# Designing a nanobody against an AraC-type domain

The target is a bacterial AraC-type arabinose-binding/dimerisation domain-containing protein.

Target sequence: MLVELGKYKNLSEKDISEILMKEGFKRVYVWEDYPGSYYPEHSHEFYSAHIVLEGEIKIKTSEGEFVFRKGDRFDVEKGEIHSAKIGPKGCRYIVGEK

Starting nanobody, numbered sequentially rather than by an antibody scheme: QVQLVETGGGLVQPGGSLKLSCAASGSLSDFLQVGWYRQAPGKQRELVATMNNVGVIYSEDSVKGRFTISRDNAKNTVYLQMNSLKPEDTAVYYCNAFRRRAPYGDYWGQGTQVTVSS

Here is the predicted structure of the unmutated complex.
């Protein structure tokens, strides 16, 4: 799992969307999850990038547990098993899929 | 259930212009991304332009500066303005919309033919 902390803190959601599009992500959008939402262990058939805009999200992988907040990025590899827990104020983030 | 219908295709001379429309039977505000794809005979469908749910536009290099995607949420319609058309732009053009909630996935129109020739 690729991790970049704080790199996007001072960028607008439009700037971040453009960065992901230039990186070759075919699908880029803003998503928001409700407070306390939980996603059990799963994986995806695609590579995905996530940049947190507001709130927080905890990700568990075989490499450990990580909490991400505004400006943080985490990428999930094709087939990478992970679970997610959304923080008490929800989480709004940009998703790139390729 | 959302249906997408493209109109505005046709025959045009090189250097000409066309404006494609994609009417949705449901609300476009529910979609995370809208876009236009095209498929020429014997080729794979290729991305032309997209607009995401915060208004950011992507256009392929081959059409950048010539084609402009836009949308009118009040009319539930996506547009593609095509200027300075070239024979290489000849293809069937497909409207696409994506949502992440049920009904989940991509929605496609049936396509509209654009032919650019003398």
């Amino acid at each position: 799992m690729l991790v970049e902390l704080g790199k996007y803190k001072n960028l607008s959601e439009k700037d971040i969307s453009e960065i992901l599009m230039k990186e070759g992500f075919k699908r880029v959008y803003v998503w928001e999850d409700y407070p306390g939402s939980y996603y059990p262990e799963h994986s995806h058939e695609f590579y995905s990038a996530h940049i947190v805009l507001e709130g927080e999200i905890k990700i568990k992988t075989s490499e450990g547990e990580f909490v991400f907040r505004k400006g943080d990025r985490f990428d999930v590899e094709k087939g990478e098993i992970h679970s997610a827990k959304i923080g008490p104020k929800g989480c709004r983030y940009i998703v790139g899929e390729k | 259930q959302v249906q997408l219908v493209e109109t505005g295709g046709g025959l045009v001379q090189p250097g000409g212009s066309l404006k494609l429309s994609c009417a949705a039977s449901g609300s476009l505000s529910d979609f995370l991304q809208v876009g236009w794809y095209r498929q020429a005979p014997g080729k794979q469908r290729e991305l032309v332009a997209t607009m995401n749910n915060v208004g950011v536009i992507y256009s392929e290099d081959s059409v950048k500066g010539r084609f402009t995607i836009s949308r009118d949420n009040a009319k539930n319609t996506v547009y593609l303005q095509m200027n300075s058309l070239k024979p290489e732009d000849t293809a069937v053009y497909y409207c696409n919309a994506f949502r992440r909630r049920a009904p989940y996935g991509d929605y496609w129109g049936q396509g509209t033919q654009v032919t650019v020739s003398s």

All structures and binding effects here are computed predictions, and experiments might show otherwise.

## 1. R99D

R99D is expected to strengthen the complex with the target. This CDR3 position makes no lasting target contact as either arginine or aspartate, so contacts do not explain the gain from reversing its charge. D99 enters the baseline, the best design so far.

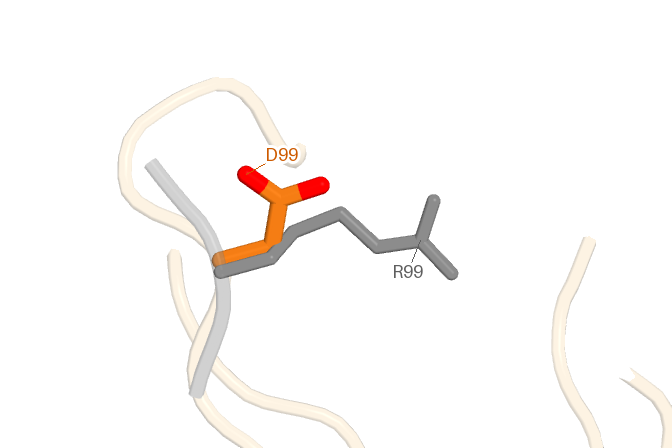
R99D, with no target residue near enough to draw; close-ups show the old side chain in gray, the new in orange and target residues in blue. Here and below, any dashes link polar atoms that lie close in one sampled model; the description keeps to bonds found in a majority of the models.

## 2. L32R

For predicted binding, L32R is strongly detrimental. Both side chains at this CDR1 position lie against the target's strand residues Y29 and W31, though binder V54 now loses target E13. These aromatic rings probably suit a nonpolar leucine better than a charged group that is costly to bury. L32 stays.

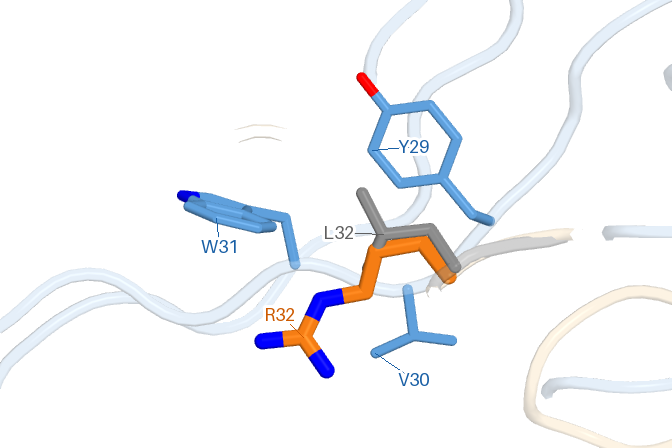
L32R beside target Y29, V30 and W31.

## 3. L32Q and F98V

With L32Q and F98V, modelled binding falls far below the baseline. Q32 still meets target Y29 and W31, but brings a polar amide to them. In CDR3, F98 spans target R27 and Y29, whereas the shorter valine reaches only R27. Either change could be responsible, and neither is kept.

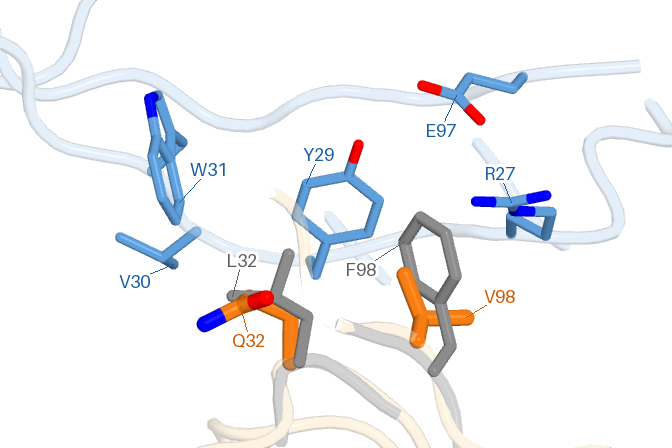
L32Q and F98V with target R27, Y29, V30, W31 and E97.

## 4. V54I and Y104R

For the variant carrying V54I and Y104R, predicted affinity improves. In CDR2, isoleucine sits where valine did, against target E13 on a helix and V30 on a strand, and its extra carbon may fill that space better. CDR3 position 104 has no persistent target contact before or after. The credit cannot be divided, and both changes join the baseline.

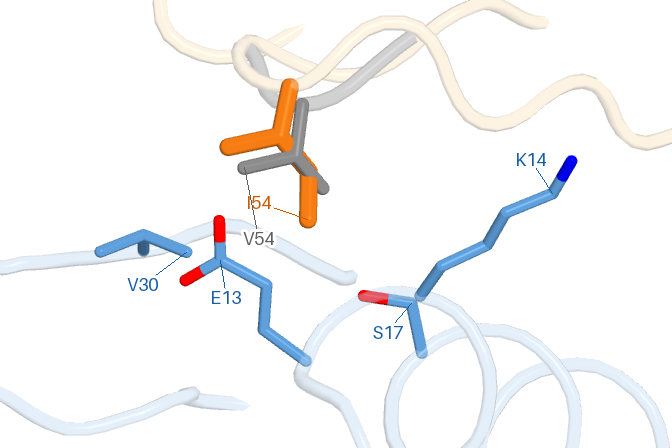
V54I among target E13, K14, S17 and V30.

## 5. N53V

The N53V change badly hurts predicted binding. N53 in CDR2 hydrogen-bonds to the backbone of target V30, which a valine side chain cannot do, and V53 holds no stable contact. Binder N52 also loses its bond to target S17. A new salt bridge from binder E60 to target K26 evidently does not compensate, so N53 remains.

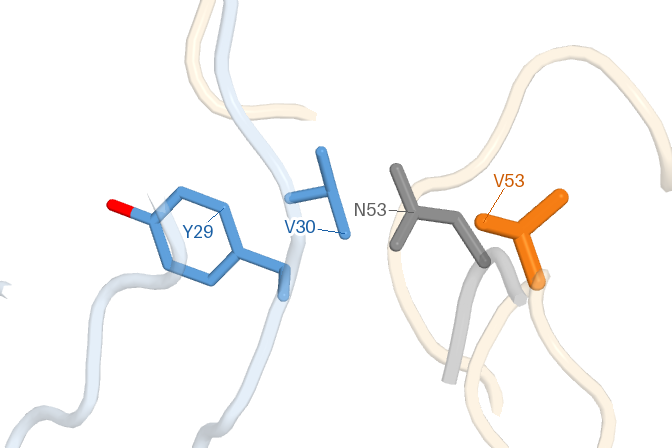
N53V next to target Y29 and V30.

## 6. F98N

F98N is predicted to weaken binding greatly. Like valine earlier, asparagine keeps target R27 but gives up Y29. The binder's R100 and R101 also stop resting against target Y29 and W31, respectively. This single change suggests that the phenylalanine ring both covers the target and supports the rest of CDR3. F98 is retained.

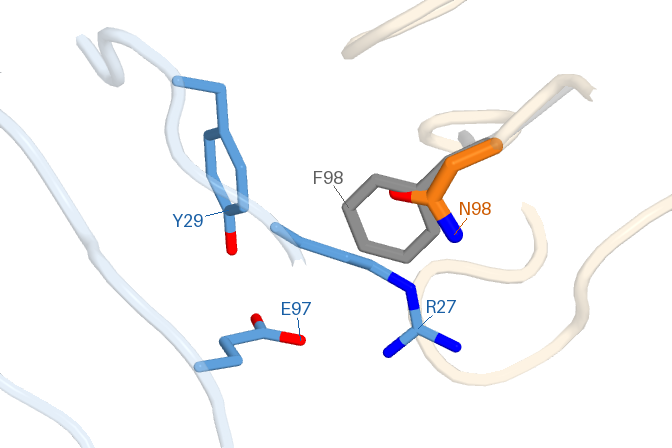
F98N with target R27, Y29 and E97.

## 7. N52T and F98T

Together, N52T and F98T are expected to make the complex much weaker. In the baseline, CDR2 residue N52 touches target M21 and hydrogen-bonds to target S17 and the V28 backbone, while F98 covers target R27 and Y29. The variant cannot be placed reliably on the target, so its contacts are unknown. Both changes are dropped.

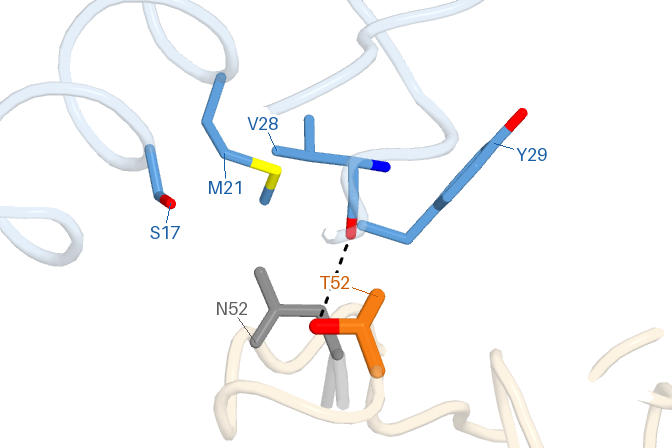
N52T near target S17, M21, V28 and Y29.

## 8. D106G

As far as modelled binding goes, D106G is very harmful. D106 in CDR3 forms a salt bridge with target R27, which glycine only grazes. Binder R104 gains contact with target F46 and a backbone hydrogen bond with R27, but brings the two positive charges close. Binder N52, R100 and R101 lose packing too. Losing the charge pair and loosening the loop are both plausible causes, and D106 stays.

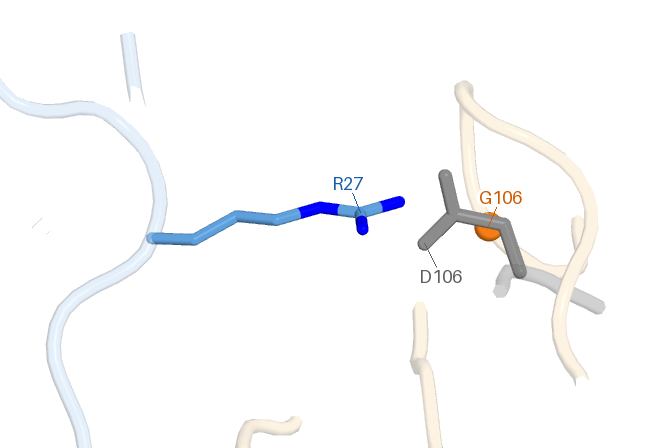
D106G opposite target R27.

## 9. I54V and I57T

With I54V and I57T, predicted binding holds about level with the baseline. Valine keeps target E13 and V30, and CDR2 position 57 merely brushes target M21 in either form. Binder R100 gains a hydrogen bond to target Y29. Position 54 seems to accept either small branched side chain, although the two changes could offset each other. The baseline stands.

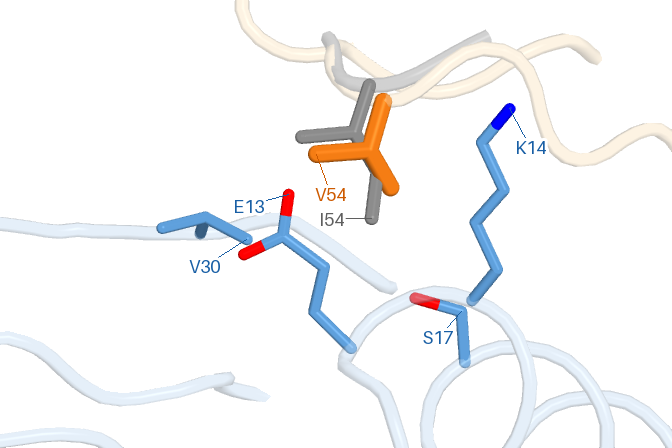
I54V among target E13, K14, S17 and V30.

## 10. I54F and R101T

For the I54F and R101T variant, computed affinity declines steeply. F54 keeps target E13 and V30, but binder N52 loses target S17 and M21, and binder V56 also loses M21, as though the ring displaces CDR2. In CDR3, R101 lies against target W31, which threonine scarcely reaches. With both loops disturbed, the cause is unresolved, and neither change is kept.

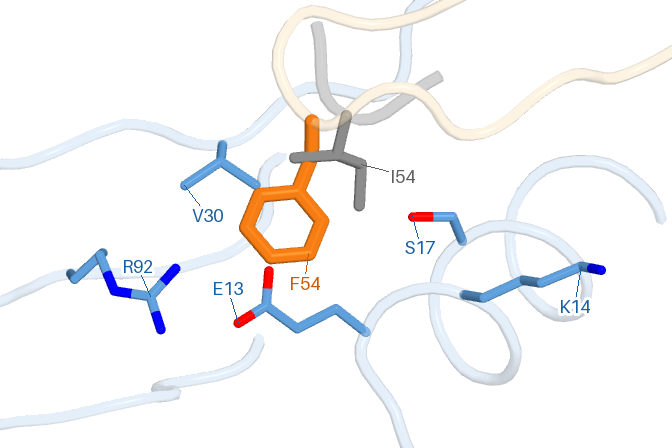
I54F with target E13, K14, S17, V30 and R92.

## 11. N52W

The N52W change severely hurts predicted binding, and no dependable bound arrangement emerges. Asparagine's small amide links S17 on the target's helix to the V28 backbone on its strand. Tryptophan is probably too large for this space and unable to reproduce both hydrogen bonds. N52 stays.

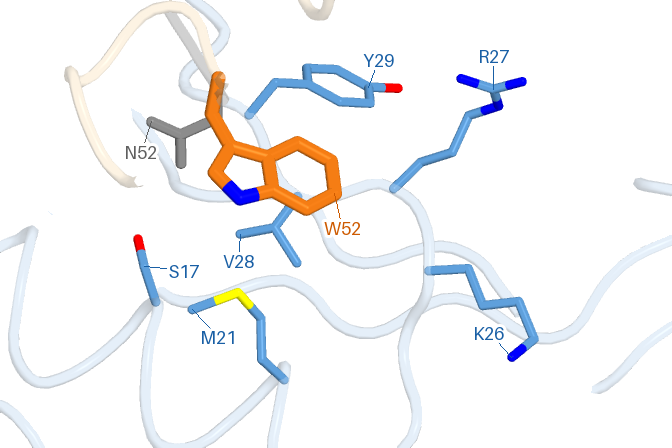
N52W with target S17, M21, K26, R27, V28 and Y29.

## 12. N52T and R101N

The pair N52T and R101N is predicted to weaken binding sharply. T52 rests against target V28, without asparagine's hydrogen bonds or its contact with target M21. N101 has little contact with target W31. The pattern suggests that polarity is not enough without the right reach, though neither change is isolated. Both are discarded.

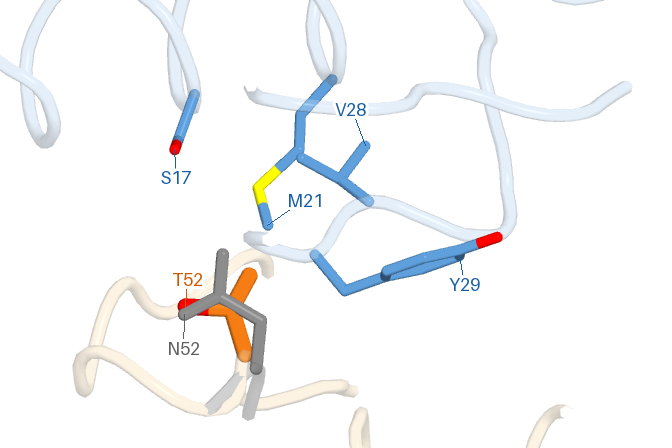
N52T near target S17, M21, V28 and Y29.

## 13. V56Q and D106R

V56Q with D106R is expected to weaken the complex drastically, and the variant's position on the target is uncertain. V56 in CDR2 normally nestles against target helix residues K14, S17 and M21, where glutamine may fit poorly. D106R replaces target R27's salt-bridge partner with a like charge. Either could be damaging, and neither is adopted.

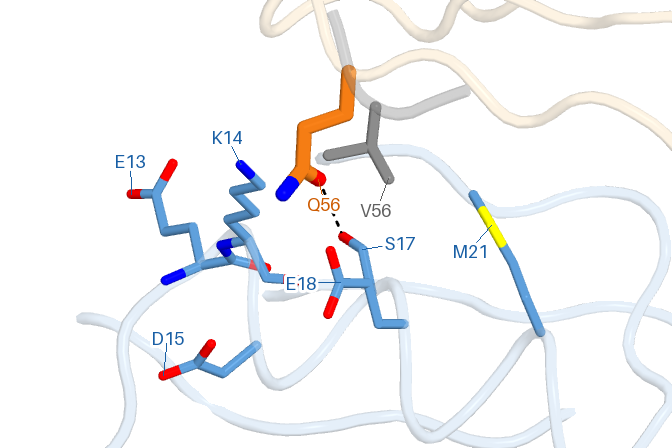
V56Q along target E13, K14, D15, S17, E18 and M21.

## 14. R101Y

For predicted binding, R101Y is detrimental. Tyrosine contacts target W31 just as arginine does, so the loss has no clear explanation in the contacts. One possibility is that arginine's positive charge interacts favorably with the tryptophan ring. R101 remains.

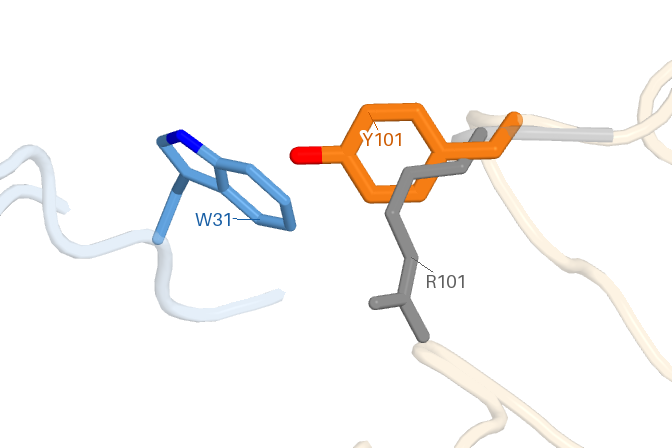
R101Y against target W31.

## 15. I54F

With I54F alone, modelled binding drops far below the baseline, so R101T is not needed for a large loss. The ring adds target Y29 and I94 to E13 and V30. However, binder N52 and V56 lose target M21, and binder Q33 loses its hydrogen bond to the target K26 backbone. Extra local contact seems to come at the neighbors' expense. I54 stays.

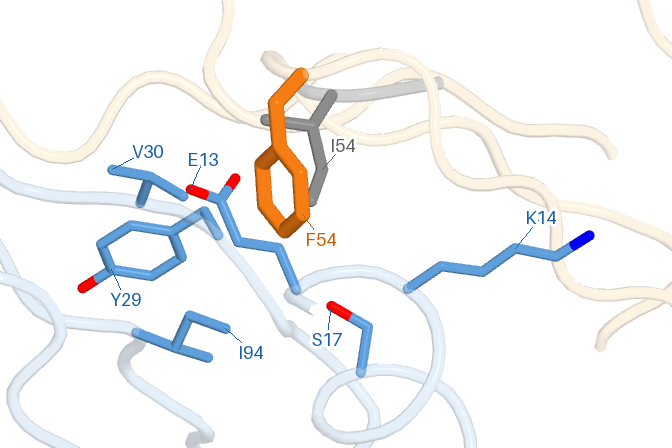
I54F among target E13, K14, S17, Y29, V30 and I94.

## 16. Q33V and G105H

For the Q33V and G105H variant, predicted affinity rises. In CDR1, Q33 hydrogen-bonds to the target backbone at K26 and V28, and valine trades these bonds for nonpolar contact with target Y29. CDR3 position 105 forms no lasting target contact either way.

Binder R100 gains a hydrogen bond to target Y29, and binder R104 reaches the target's loop residue F46, near the like-charged R27. Binder N52 loses target M21. Better cover of Y29 or a reshaped CDR3 could explain the gain, and both changes enter the baseline.

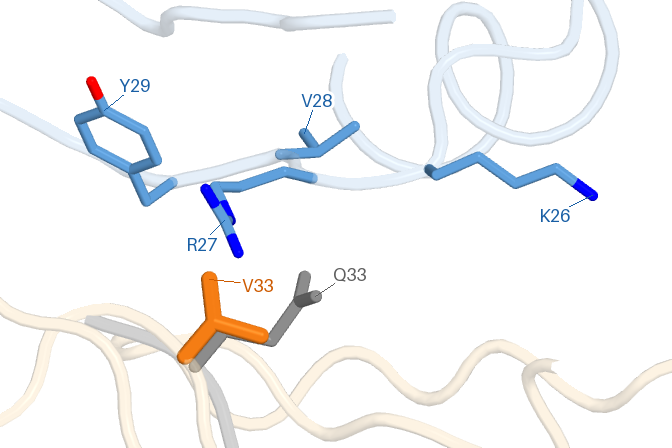
Q33V beside target K26, R27, V28 and Y29.

## 17. I54E and R104Y

Combining I54E and R104Y greatly hurts predicted binding. E54 keeps target V30 and forms a salt bridge with target R92, but puts a negative charge beside target E13. In the current baseline, R104 touches target F46 and forms a salt bridge with target E97, and tyrosine keeps neither. Repulsion and the lost charge pair may both matter. The baseline is unchanged.

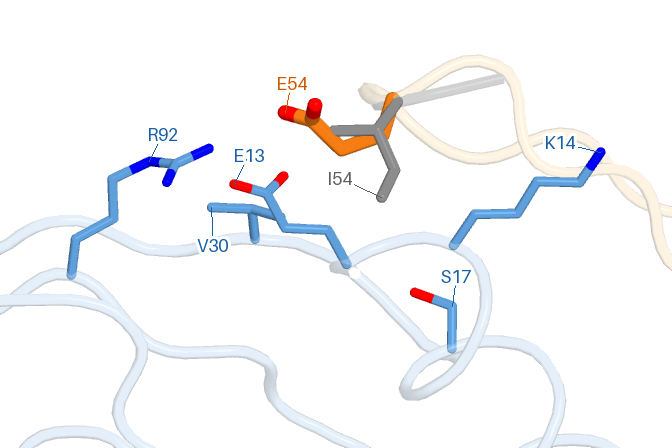
I54E with target E13, K14, S17, V30 and R92.

## 18. R100P

R100P is predicted to weaken binding. Proline preserves this CDR3 position's packing against target Y29 and W31, but loses the hydrogen bond to Y29. Binder R104 also leaves target R27, F46 and E97, suggesting that proline's rigid backbone redirects the loop. R100 stays.

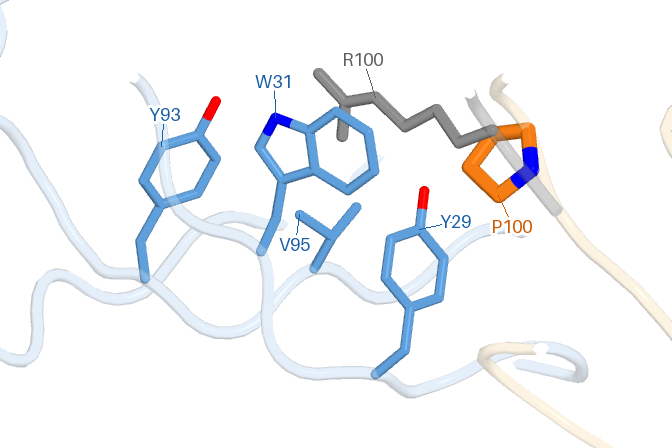
R100P with target Y29, W31, Y93 and V95.

## 19. I54W and R101F

I54W with R101F is expected to weaken the complex. W54 adds target K14, S17, Y29 and I94 to its contacts, while F101 fails to hold target W31. Binder V33, T50 and V56 gain contacts, but binder N53 loses its bond to the target V30 backbone and binder R100 loses target Y29. The loss is smaller than with I54F, so bulk alone does not set the penalty. Neither change is kept.

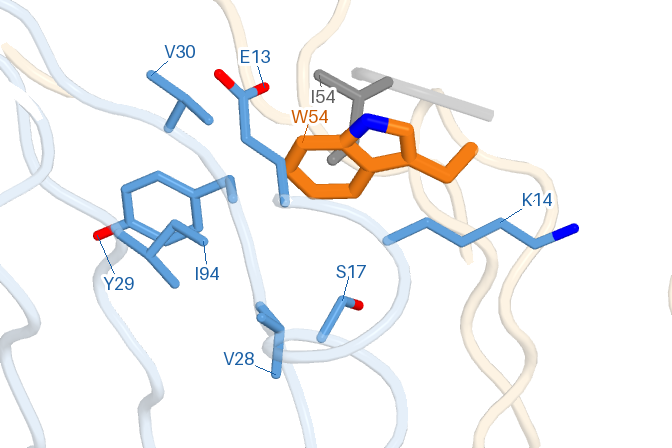
I54W among target E13, K14, S17, V28, Y29, V30 and I94.

## The final design

The best design is the one from trial 16, carrying Q33V, V54I, R99D, Y104R and G105H. It is predicted to bind far better than the starting nanobody, and its interface is modelled with confidence.

Final sequence: QVQLVETGGGLVQPGGSLKLSCAASGSLSDFLVVGWYRQAPGKQRELVATMNNIGVIYSEDSVKGRFTISRDNAKNTVYLQMNSLKPEDTAVYYCNAFDRRAPRHDYWGQGTQVTVSS

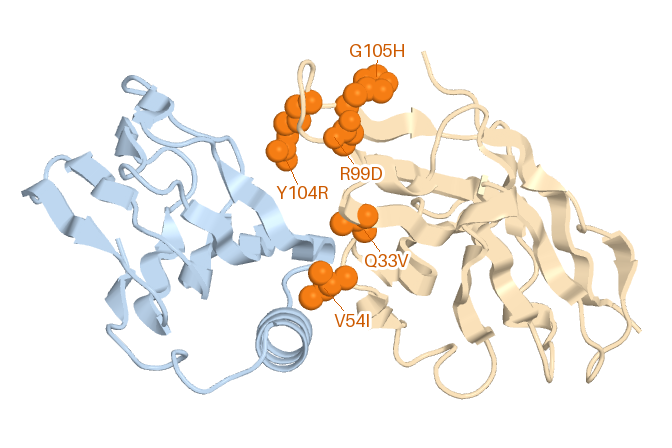
The final complex, with the target pale blue, the binder pale orange and side chains that differ from the start as orange spheres.

## What this target wants

The predictions favor covering the target's aromatic Y29 and W31 with nonpolar binder side chains at 32 and 98, best met here by leucine and phenylalanine, and with arginines at 100 and 101. Valine at 33 also fits, though it was only tried alongside H105.

In CDR2, they favor asparagines at 52 and 53, which hydrogen-bond to target S17 and the backbone of target V28 and V30. Compact hydrophobic residues suit the helix side, with isoleucine or valine at 54 and valine at 56. Binder Y58 also contacts target M21 but is untested.

Among charges, they favor binder D106 opposite target R27, and the best design also pairs binder R104 with target E97. Aspartate is preferred to arginine at 99, despite making no steady contact.

The predictions argue against charge at 32, smaller side chains at 98, proline at 100, aromatic rings at 52, 54 or 101, and loss of the amide at 53 or the acid at 106. Like charges facing target E13 or R27 deserve caution, although those at 54 and 106 come only in paired changes and R104 is tolerated near R27. Added contact at one position is no advantage if it dislodges the neighbors.